Sequence changes in a 71-residue minibinder against a Streptomycetaceae pyridoxamine 5'-phosphate oxidase family protein

The target was a pyridoxamine 5'-phosphate oxidase family protein from Streptomycetaceae, and the sequence used may be one domain of a longer chain. The founding member of this family uses a flavin cofactor to make pyridoxal 5'-phosphate. The binder was a small helical protein of 71 residues.

Target sequence: MNESAAELAELQELIDDSVRRASPSLRASFGLPEQSLSAAQLVQRCAGVFQVVLATVTASGAPRCAPVGALIVGGKLYVPTGAQSHRARNLTERPALSLSLSAEDGFALIVHGTGRIMDASDPEFAAVEEAQFQARGTRVSDWGNGVFIAVEAESLFTYARDPAGNPA
Starting binder sequence: SRRERVKNIMRKEAEHAAELGELKTESQAEALYAEVFSTFIADDPSEPLSPEDAKLAAELRQILLDVYNAQ

Predicted starting complex, target first:
């Protein structure tokens, strides 16, 4: 784990704020707050590139989703993608996104927020690209039209069947 | 070319996953394929694949299978 204490604290505050605002039905189904992971546990559980379903919004307001890779760098989520993909074009015009995963071991993640297209002019790009390379052996810079979606999470919920069994 | 770049990406990512022990099951292989497909070939299922994209998808699947079986 490479996150600073400040980065973990920011992610922890997002998790805590999300739990405070959770609906009664989500609290019941996710066993909140007891079955939520801490920021440090989340970063460890989601090391490398992990697969999520990413949802974006078309011009007609229709949802679109597809499996994509995601990574956590500095306590923030990023999705490598092509600049010409439908998801990148959707986010350029309508930045609303959601993503989720549901793993066989009972871990679940739900994120709602917005996405920003991030390219080599962004100061975070080099660190995110290095994390991508360590996890996957490729770089968006070598993809031709590769970019990242920088996820600006407004809510983030986790669930673990056994929270105590998830190391930090 | 785009075709050759995408084939190379599939191979590198499959080989890297294999080195990390993350390509041991068919489920892991299918997940990696689905991700690469949605990233590079098509992310809107309402659009039909061109013949070129259908051929590329088949080539990516074969590259992944070759790496998977070489373990």

The structures were computed models, and the effect of each swap was likewise inferred by comparing model-derived ratings of the interface, not measured in an experiment. Each trial was compared with the running best, meaning the most favorable design up to that point.

The site on the target combined several kinds of surface. Target residues R64, R87 and R136 supplied positive charge, with H86 beside R87. W143 offered a broad aromatic face, next to D142 and G144. V68, G69 and P67 formed a mostly nonpolar strand surface, and Q51, T138 and E104 added polar or charged points. The starting binder met this site with two helices and the loop after the second. On helix 1, binder residues R5, I9, E13 and H16 faced the target. On helix 2, binder residues E35, S38, T39 and F40 did so, followed by D43, D44 and E47 in the loop.

Trial 1 was the swap E to R at position 13, on helix 1 of the binder. Under this swap, the interface with the target was predicted to become weaker. The original E13 lay against target residues R136 and T138, formed a salt bridge with R136 and hydrogen-bonded to T138. The new R13 still lay against R136, but now placed a positive charge close to another one, and both the salt bridge and the hydrogen bond were gone. Nearby, binder residue R5 lost its hydrogen bond to the backbone of W143, and K12 lost its contact with T138. Repulsion between like charges is the likely reason. The running best remained the starting design.

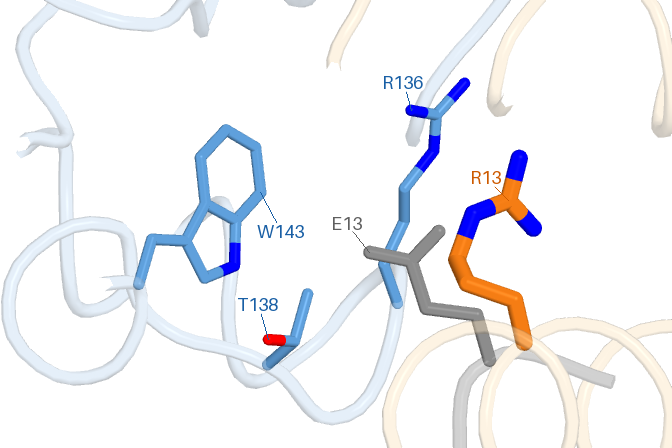
Close-up of E to R at position 13, with the old side chain in gray, the new one in orange and target residues R136, T138 and W143 in blue. Dashes in these pictures mark polar contacts in a single prediction; the text goes by what most predictions agree on, which may be fewer bonds.

Trial 2 was the swap Y to F at position 33, on helix 2 of the binder. For binding to the target, this swap was predicted to be beneficial. Neither Y33 nor F33 held a steady contact with the target, so the interface contacts do not explain the gain. The swap removed one hydroxyl group and kept the aromatic ring, and any benefit may have come from within the binder itself. The design with F33 became the running best.

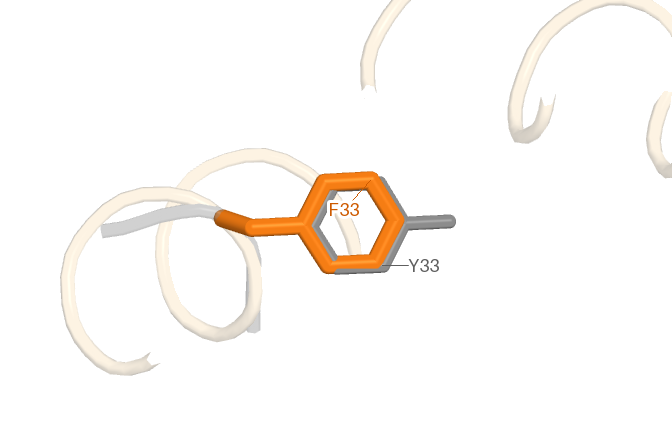
Close-up of Y to F at position 33, where no target residue is close enough to be drawn.

Trial 3 combined two swaps, E to D at position 13 on helix 1 and D to N at position 44 in the loop after helix 2. For the binder in complex with the target, the double variant was predicted to be a strongly affinity-reducing change. In the running best, E13 touched R136 and T138 and hydrogen-bonded to T138. The shorter D13 formed a salt bridge with R136 but no longer reached T138. At position 44, D44 had paired with target residue R64, whereas the uncharged N44 kept only a contact with H86. Elsewhere, A34 gained contact with P67 and E35 gained a hydrogen bond to Q51, while R5 lost G144 and K12 lost T138. Losing the charge opposite R64 may have mattered, but the two swaps were made together and their shares cannot be separated. The running best was unchanged.

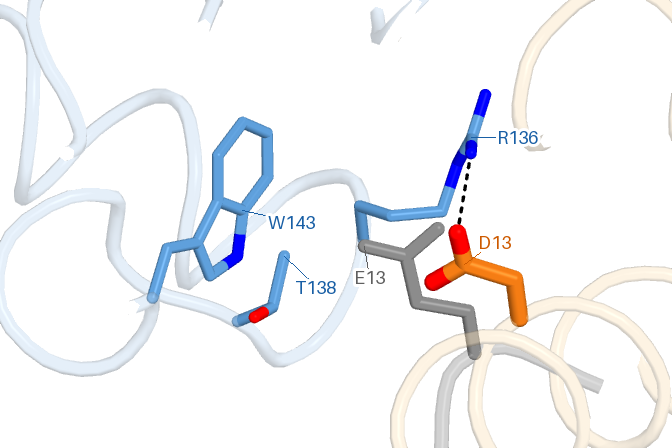
Close-up of E to D at position 13, with target residues R136, T138 and W143 drawn.

Trial 4 was the swap F to Y at position 40, near the end of helix 2. Computed scoring of this swap against the target placed it far below the running best. F40 had rested against target residue W143. Y40 kept that contact and added a hydrogen bond to W143, while D43 gained one to H86 and R5 lost its contact with G144. On contacts alone the variant looked at least as good, so they do not account for the large loss. One possible cause is the cost of placing a polar hydroxyl group in a largely aromatic contact. F40 was retained.

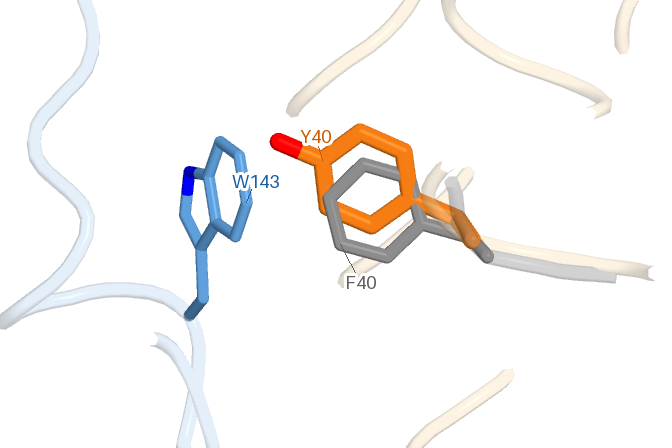
Close-up of F to Y at position 40, with target residue W143 drawn.

Trial 5 was the swap I to F at position 9, on helix 1. Following this swap, the complex with the target was predicted to be much less stable. I9 had sat against W143. The larger F9 left W143 and lay against R136 and T138 instead. The change spread to its neighbors: R5 lost its contacts with W143 and G144, though it gained a hydrogen bond to the backbone of D142, and K12 lost T138. E13 regained a salt bridge with R136, which evidently did not compensate. The likely reason is size, since the aromatic ring appears to have been too bulky for the place isoleucine filled. The running best kept I9.

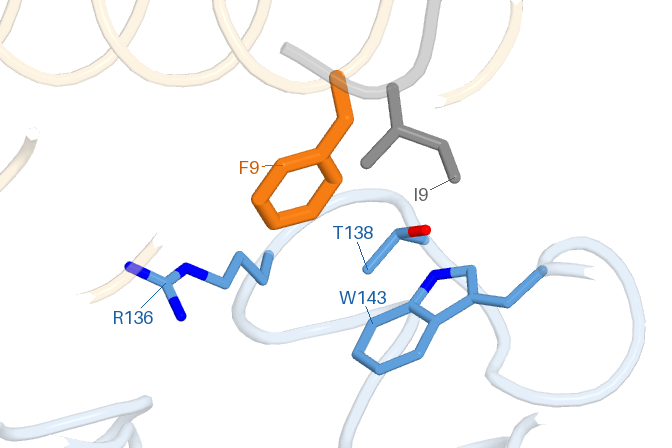
Close-up of I to F at position 9, with target residues R136, T138 and W143 drawn.

Trial 6 was the swap E to Y at position 35, in the middle of helix 2. Under this swap, the interface with the target was predicted to become much weaker. E35 had lain along V68 and G69 while forming a salt bridge with R136. Y35 covered the same two residues and touched R136 as well, but it carried no charge to pair with the arginine. The backbone hydrogen bond from A31 to Q51 also disappeared. E13 picked up a salt bridge with R136, and D43 a hydrogen bond to H86, without rescuing the prediction. The lost negative charge at position 35 is the simplest explanation. The swap was not carried forward.

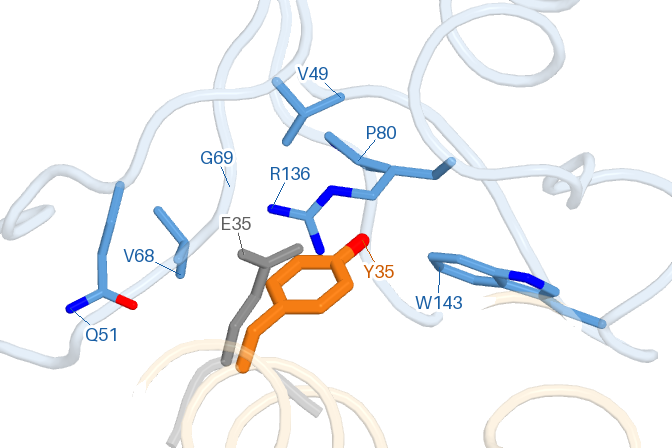
Close-up of E to Y at position 35, with target residues V49, Q51, V68, G69, P80, R136 and W143 drawn.

Trial 7 was the swap E to R at position 47, in the loop after helix 2. For binding to the target, this swap was predicted to be harmful. E47 had made a hydrogen bond to target residue H86, and R47 made no steady contact in its place. D43, in the same loop, also lost its contact with S85. This part of the target is rich in positive charge, with R64 and R87 near H86, so an added arginine probably suited it poorly. E47 stayed in the running best.

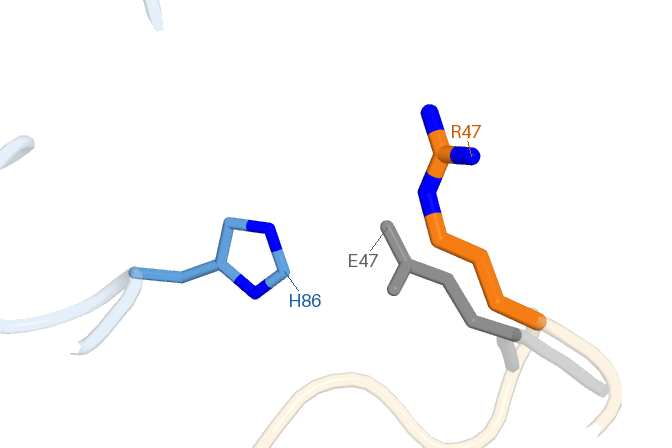
Close-up of E to R at position 47, with target residue H86 drawn.

Trial 8 was the swap L to I at position 32, on helix 2. For the binder in complex with the target, the variant was predicted to be a strongly affinity-reducing change. L32 had lain against the side chain of R136, and I32 made no steady contact with the target. R5 also lost its contact with G144. The two side chains are equally nonpolar and have the same number of atoms, so the difference probably lies in shape, with isoleucine branching closer to the backbone and reaching less far. L32 was kept.

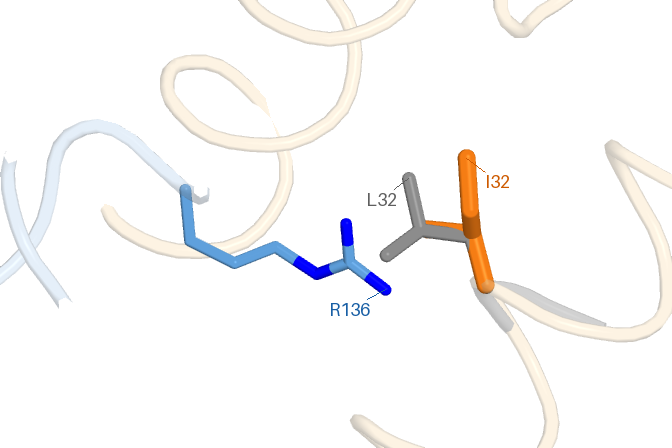
Close-up of L to I at position 32, with target residue R136 drawn.

Trial 9 returned to position 13 on helix 1, with the swap E to M. Computed scoring of this swap against the target placed it above the running best. M13 kept the contacts of E13 with R136 and T138 but gave up the hydrogen bond to T138. R5 lost G144 and K12 lost T138, so the gain did not come from a larger number of contacts. A plausible reason is that a long, flexible, nonpolar side chain could cover this surface without the cost of burying a charge. The design with M13 and F33 became the running best.

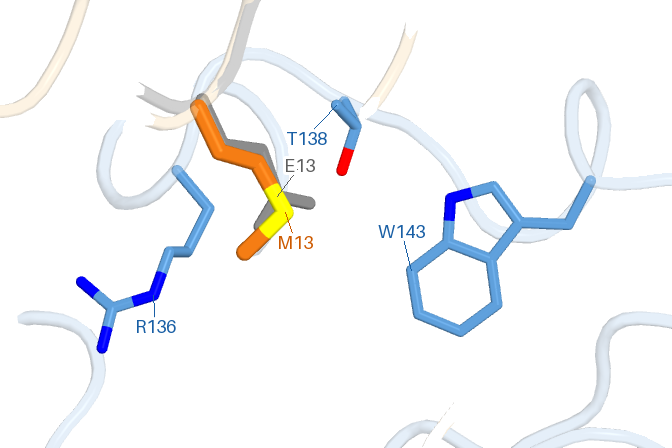
Close-up of E to M at position 13, with target residues R136, T138 and W143 drawn.

Trial 10 was the swap S to T at position 38, on helix 2. Following this swap, the complex with the target was predicted to be less stable. S38 was closely engaged: its side chain hydrogen-bonded to the backbone of P67 and to R87, its own backbone formed another hydrogen bond to R87, and it lay against P67. T38 kept all of these except the side-chain hydrogen bond to R87. D43 lost its salt bridge with R87, while L32 gained contact with R136. The extra methyl group of threonine may have crowded a close-fitting spot. S38 remained in the running best.

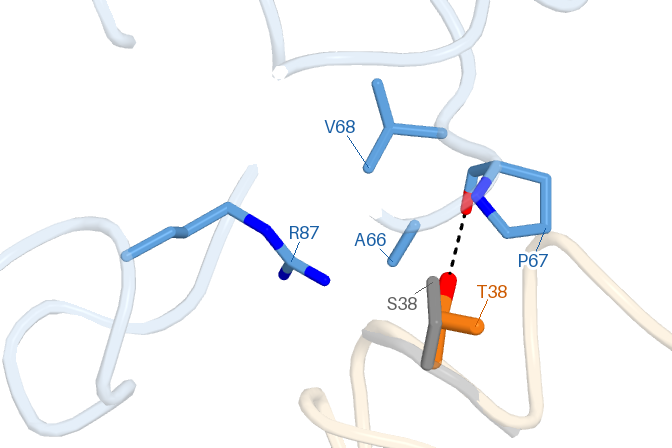
Close-up of S to T at position 38, with target residues A66, P67, V68 and R87 drawn.

Trial 11 was a second test of position 35 on helix 2, the swap E to S. Under this swap, the interface with the target was predicted to become much weaker. The small S35 made a hydrogen bond to the backbone of G69, but it lost the broad contact with V68 and G69 and the salt bridge with R136. A31 again lost its backbone hydrogen bond to Q51, and D43 lost its salt bridge with R87. As with tyrosine at this position, the missing negative charge is a likely cause, here joined by a loss of size. E35 was kept.

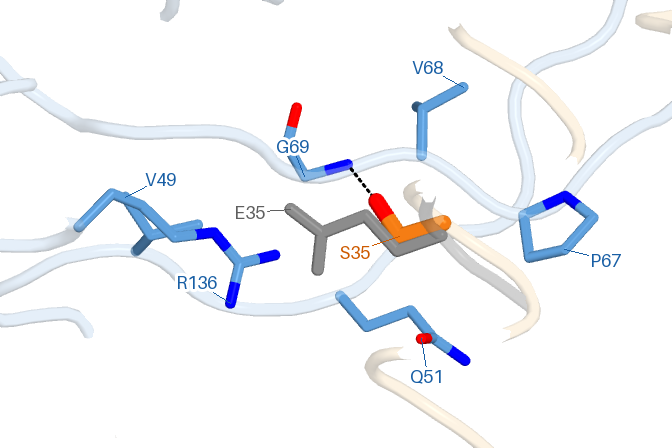
Close-up of E to S at position 35, with target residues V49, Q51, P67, V68, G69 and R136 drawn.

Trial 12 was the swap T to H at position 39, on helix 2. For binding to the target, this swap was predicted to be harmful. T39 had touched only W143. H39 kept W143, reached V68 and P80 as well, and hydrogen-bonded to the backbone of P80. The variant therefore gained contacts and still fared worse, which the contacts do not explain. Perhaps the larger, polar ring was costly to accommodate there. T39 stayed in place.

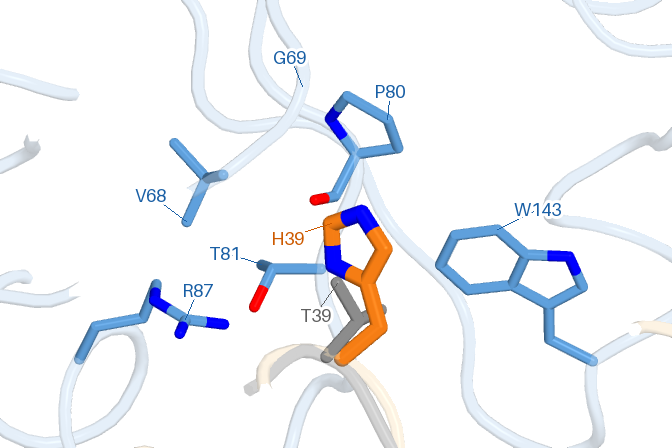
Close-up of T to H at position 39, with target residues V68, G69, P80, T81, R87 and W143 drawn.

Trial 13 was a second test of position 40 on helix 2, the swap F to W. For the binder in complex with the target, the variant was predicted to be an affinity-reducing change. W40 lay against W143 just as F40 had, and no other contact changed. The contacts give no direct reason, though the greater bulk of tryptophan may have fitted less well. F40 was retained.

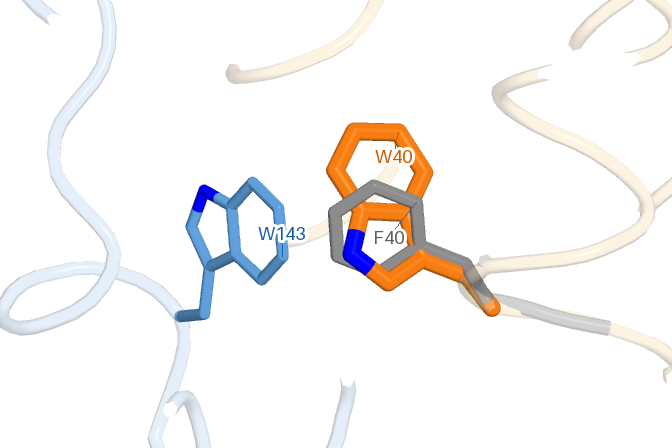
Close-up of F to W at position 40, with target residue W143 drawn.

Trial 14 combined two swaps on helix 1, R to N at position 5 and K to W at position 12. Computed scoring of the pair against the target placed it below the running best. R5 had lain against W143, whereas the shorter N5 left it and hydrogen-bonded to the backbone of D142. K12 had only grazed R136 and G137, and W12 did no more. A34 gained contact with P67. The lost cover over W143 may have contributed, but the trial does not show which swap was responsible. R5 and K12 both stayed.

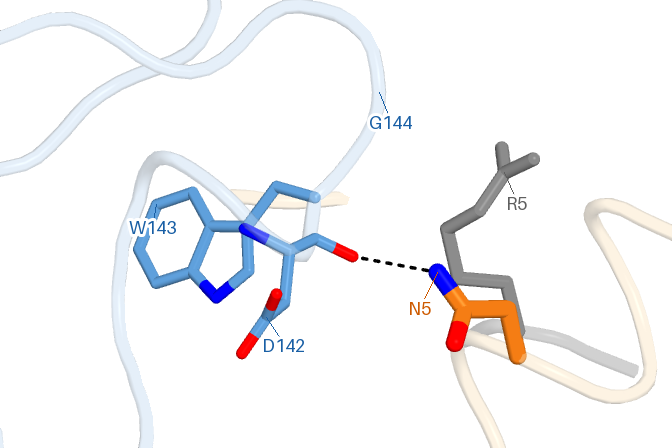
Close-up of R to N at position 5, with target residues D142, W143 and G144 drawn.

Trial 15 was the swap A to I at position 34, on helix 2. Following this swap, the complex with the target was predicted to be about equally stable. A34 had made only slight contact with P67, and the larger I34 rested firmly against it. L32 also gained contact with R136. Against this, S38 lost its side-chain hydrogen bond to R87, and D43 lost both its hydrogen bond to the backbone of R87 and its contact with that residue. The gains and losses probably offset each other. With no predicted advantage, the swap was not carried forward.

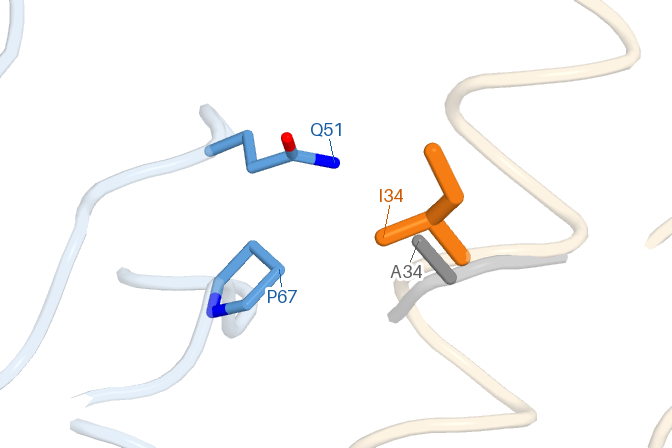
Close-up of A to I at position 34, with target residues Q51 and P67 drawn.

Trial 16 combined two swaps on helix 2, S to R at position 27 and L to F at position 32. Under this pair, the interface with the target was predicted to become stronger. S27 had made no steady contact, while R27 lay against target residue E104 and formed a salt bridge with it. L32 had only skimmed R136, and F32 lay fully against it. Binder residue E22, in the loop before helix 2, also gained a salt bridge with R136. Opposite charges at E104 and a flat aromatic ring against an arginine are both favorable pairings, but this trial alone could not divide the credit. Both swaps entered the running best.

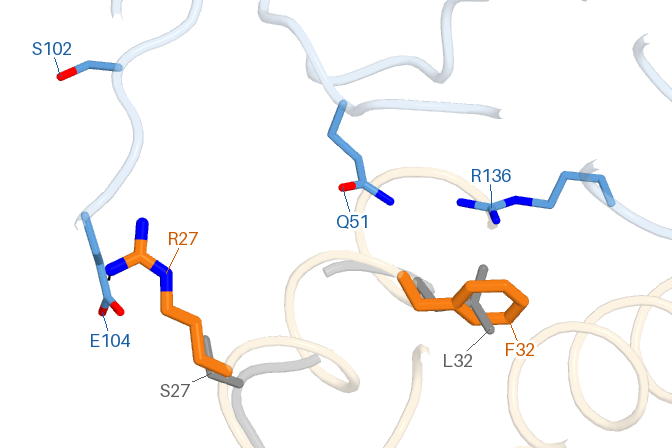
Close-up of L to F at position 32 and S to R at position 27, with target residues Q51, S102, E104 and R136 drawn.

Trial 17 was the swap F to L at position 32, made with R27 still present. For binding to the target, this swap was predicted to be harmful. L32 made only light contact with Q51 and R136 where F32 had lain against R136, and the salt bridge between E22 and R136 was lost. R5 regained contact with G144. This isolated position 32 and suggested that, beside R27, phenylalanine was worth more than leucine, probably through its larger aromatic surface. F32 was kept.

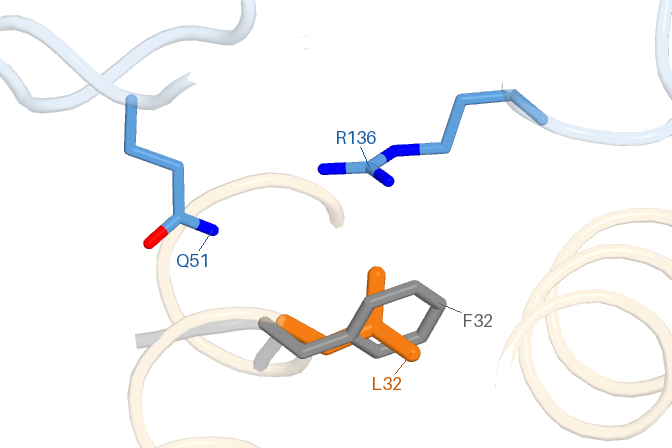
Close-up of F to L at position 32, with target residues Q51 and R136 drawn.

The overall best design was therefore the one from trial 16, which carried M13, R27, F32 and F33. It was predicted to bind far better than the starting design.

Final binder sequence: SRRERVKNIMRKMAEHAAELGELKTERQAEAFFAEVFSTFIADDPSEPLSPEDAKLAAELRQILLDVYNAQ

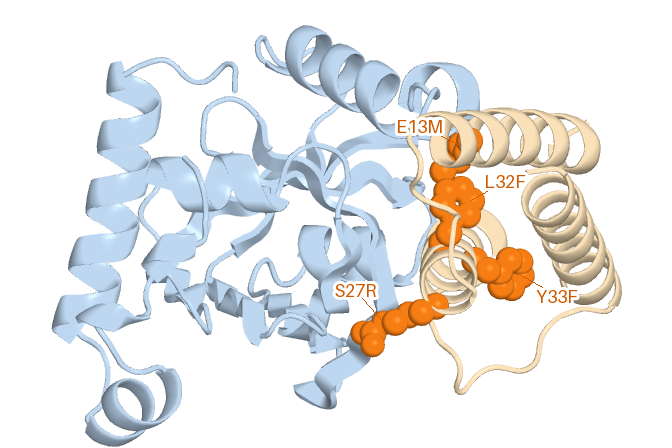
The whole final complex, with the target in pale blue, the binder in pale orange and the side chains that differ from the start shown as orange spheres.

Taken together, the predictions favored a binder that matched each part of this site with a particular kind of side chain. R136 was the center of the interface. It called for a negative charge at position 35, where both uncharged replacements were predicted to be much worse, and for a phenylalanine at position 32, which outperformed leucine once R27 was present. Isoleucine at position 32 had also done badly in the earlier background. At position 13, beside R136 and T138, a long nonpolar methionine was favored over glutamate, and arginine was disfavored. Aspartate there was tested only alongside another swap.

W143 favored a well-fitted nonpolar surface, with isoleucine at position 9 and phenylalanine at position 40. Larger or more polar rings at these positions were predicted to cost affinity even when contact with W143 was kept. Threonine at position 39 was likewise preferred to histidine. Near P67 and R87, the small hydroxyl side chain of serine at position 38 was favored over threonine, while extra bulk at position 34 brought no predicted benefit.

The positive patch of R64, H86 and R87 was met by acidic residues at positions 43, 44 and 47. Arginine at position 47 was disfavored, the case for D44 rests on a double swap, and D43 was never changed. E104 offers the opposite opportunity, a partner for a positive charge such as R27, although that swap was never tested alone. The gain from phenylalanine at position 33 remains unexplained by contacts. The main things to avoid, on these predictions, are positive charge near the target's arginines, loss of the acidic group at position 35, and added bulk or polarity where the helices already fit closely. Extra contacts alone were not a reliable guide to a better predicted design.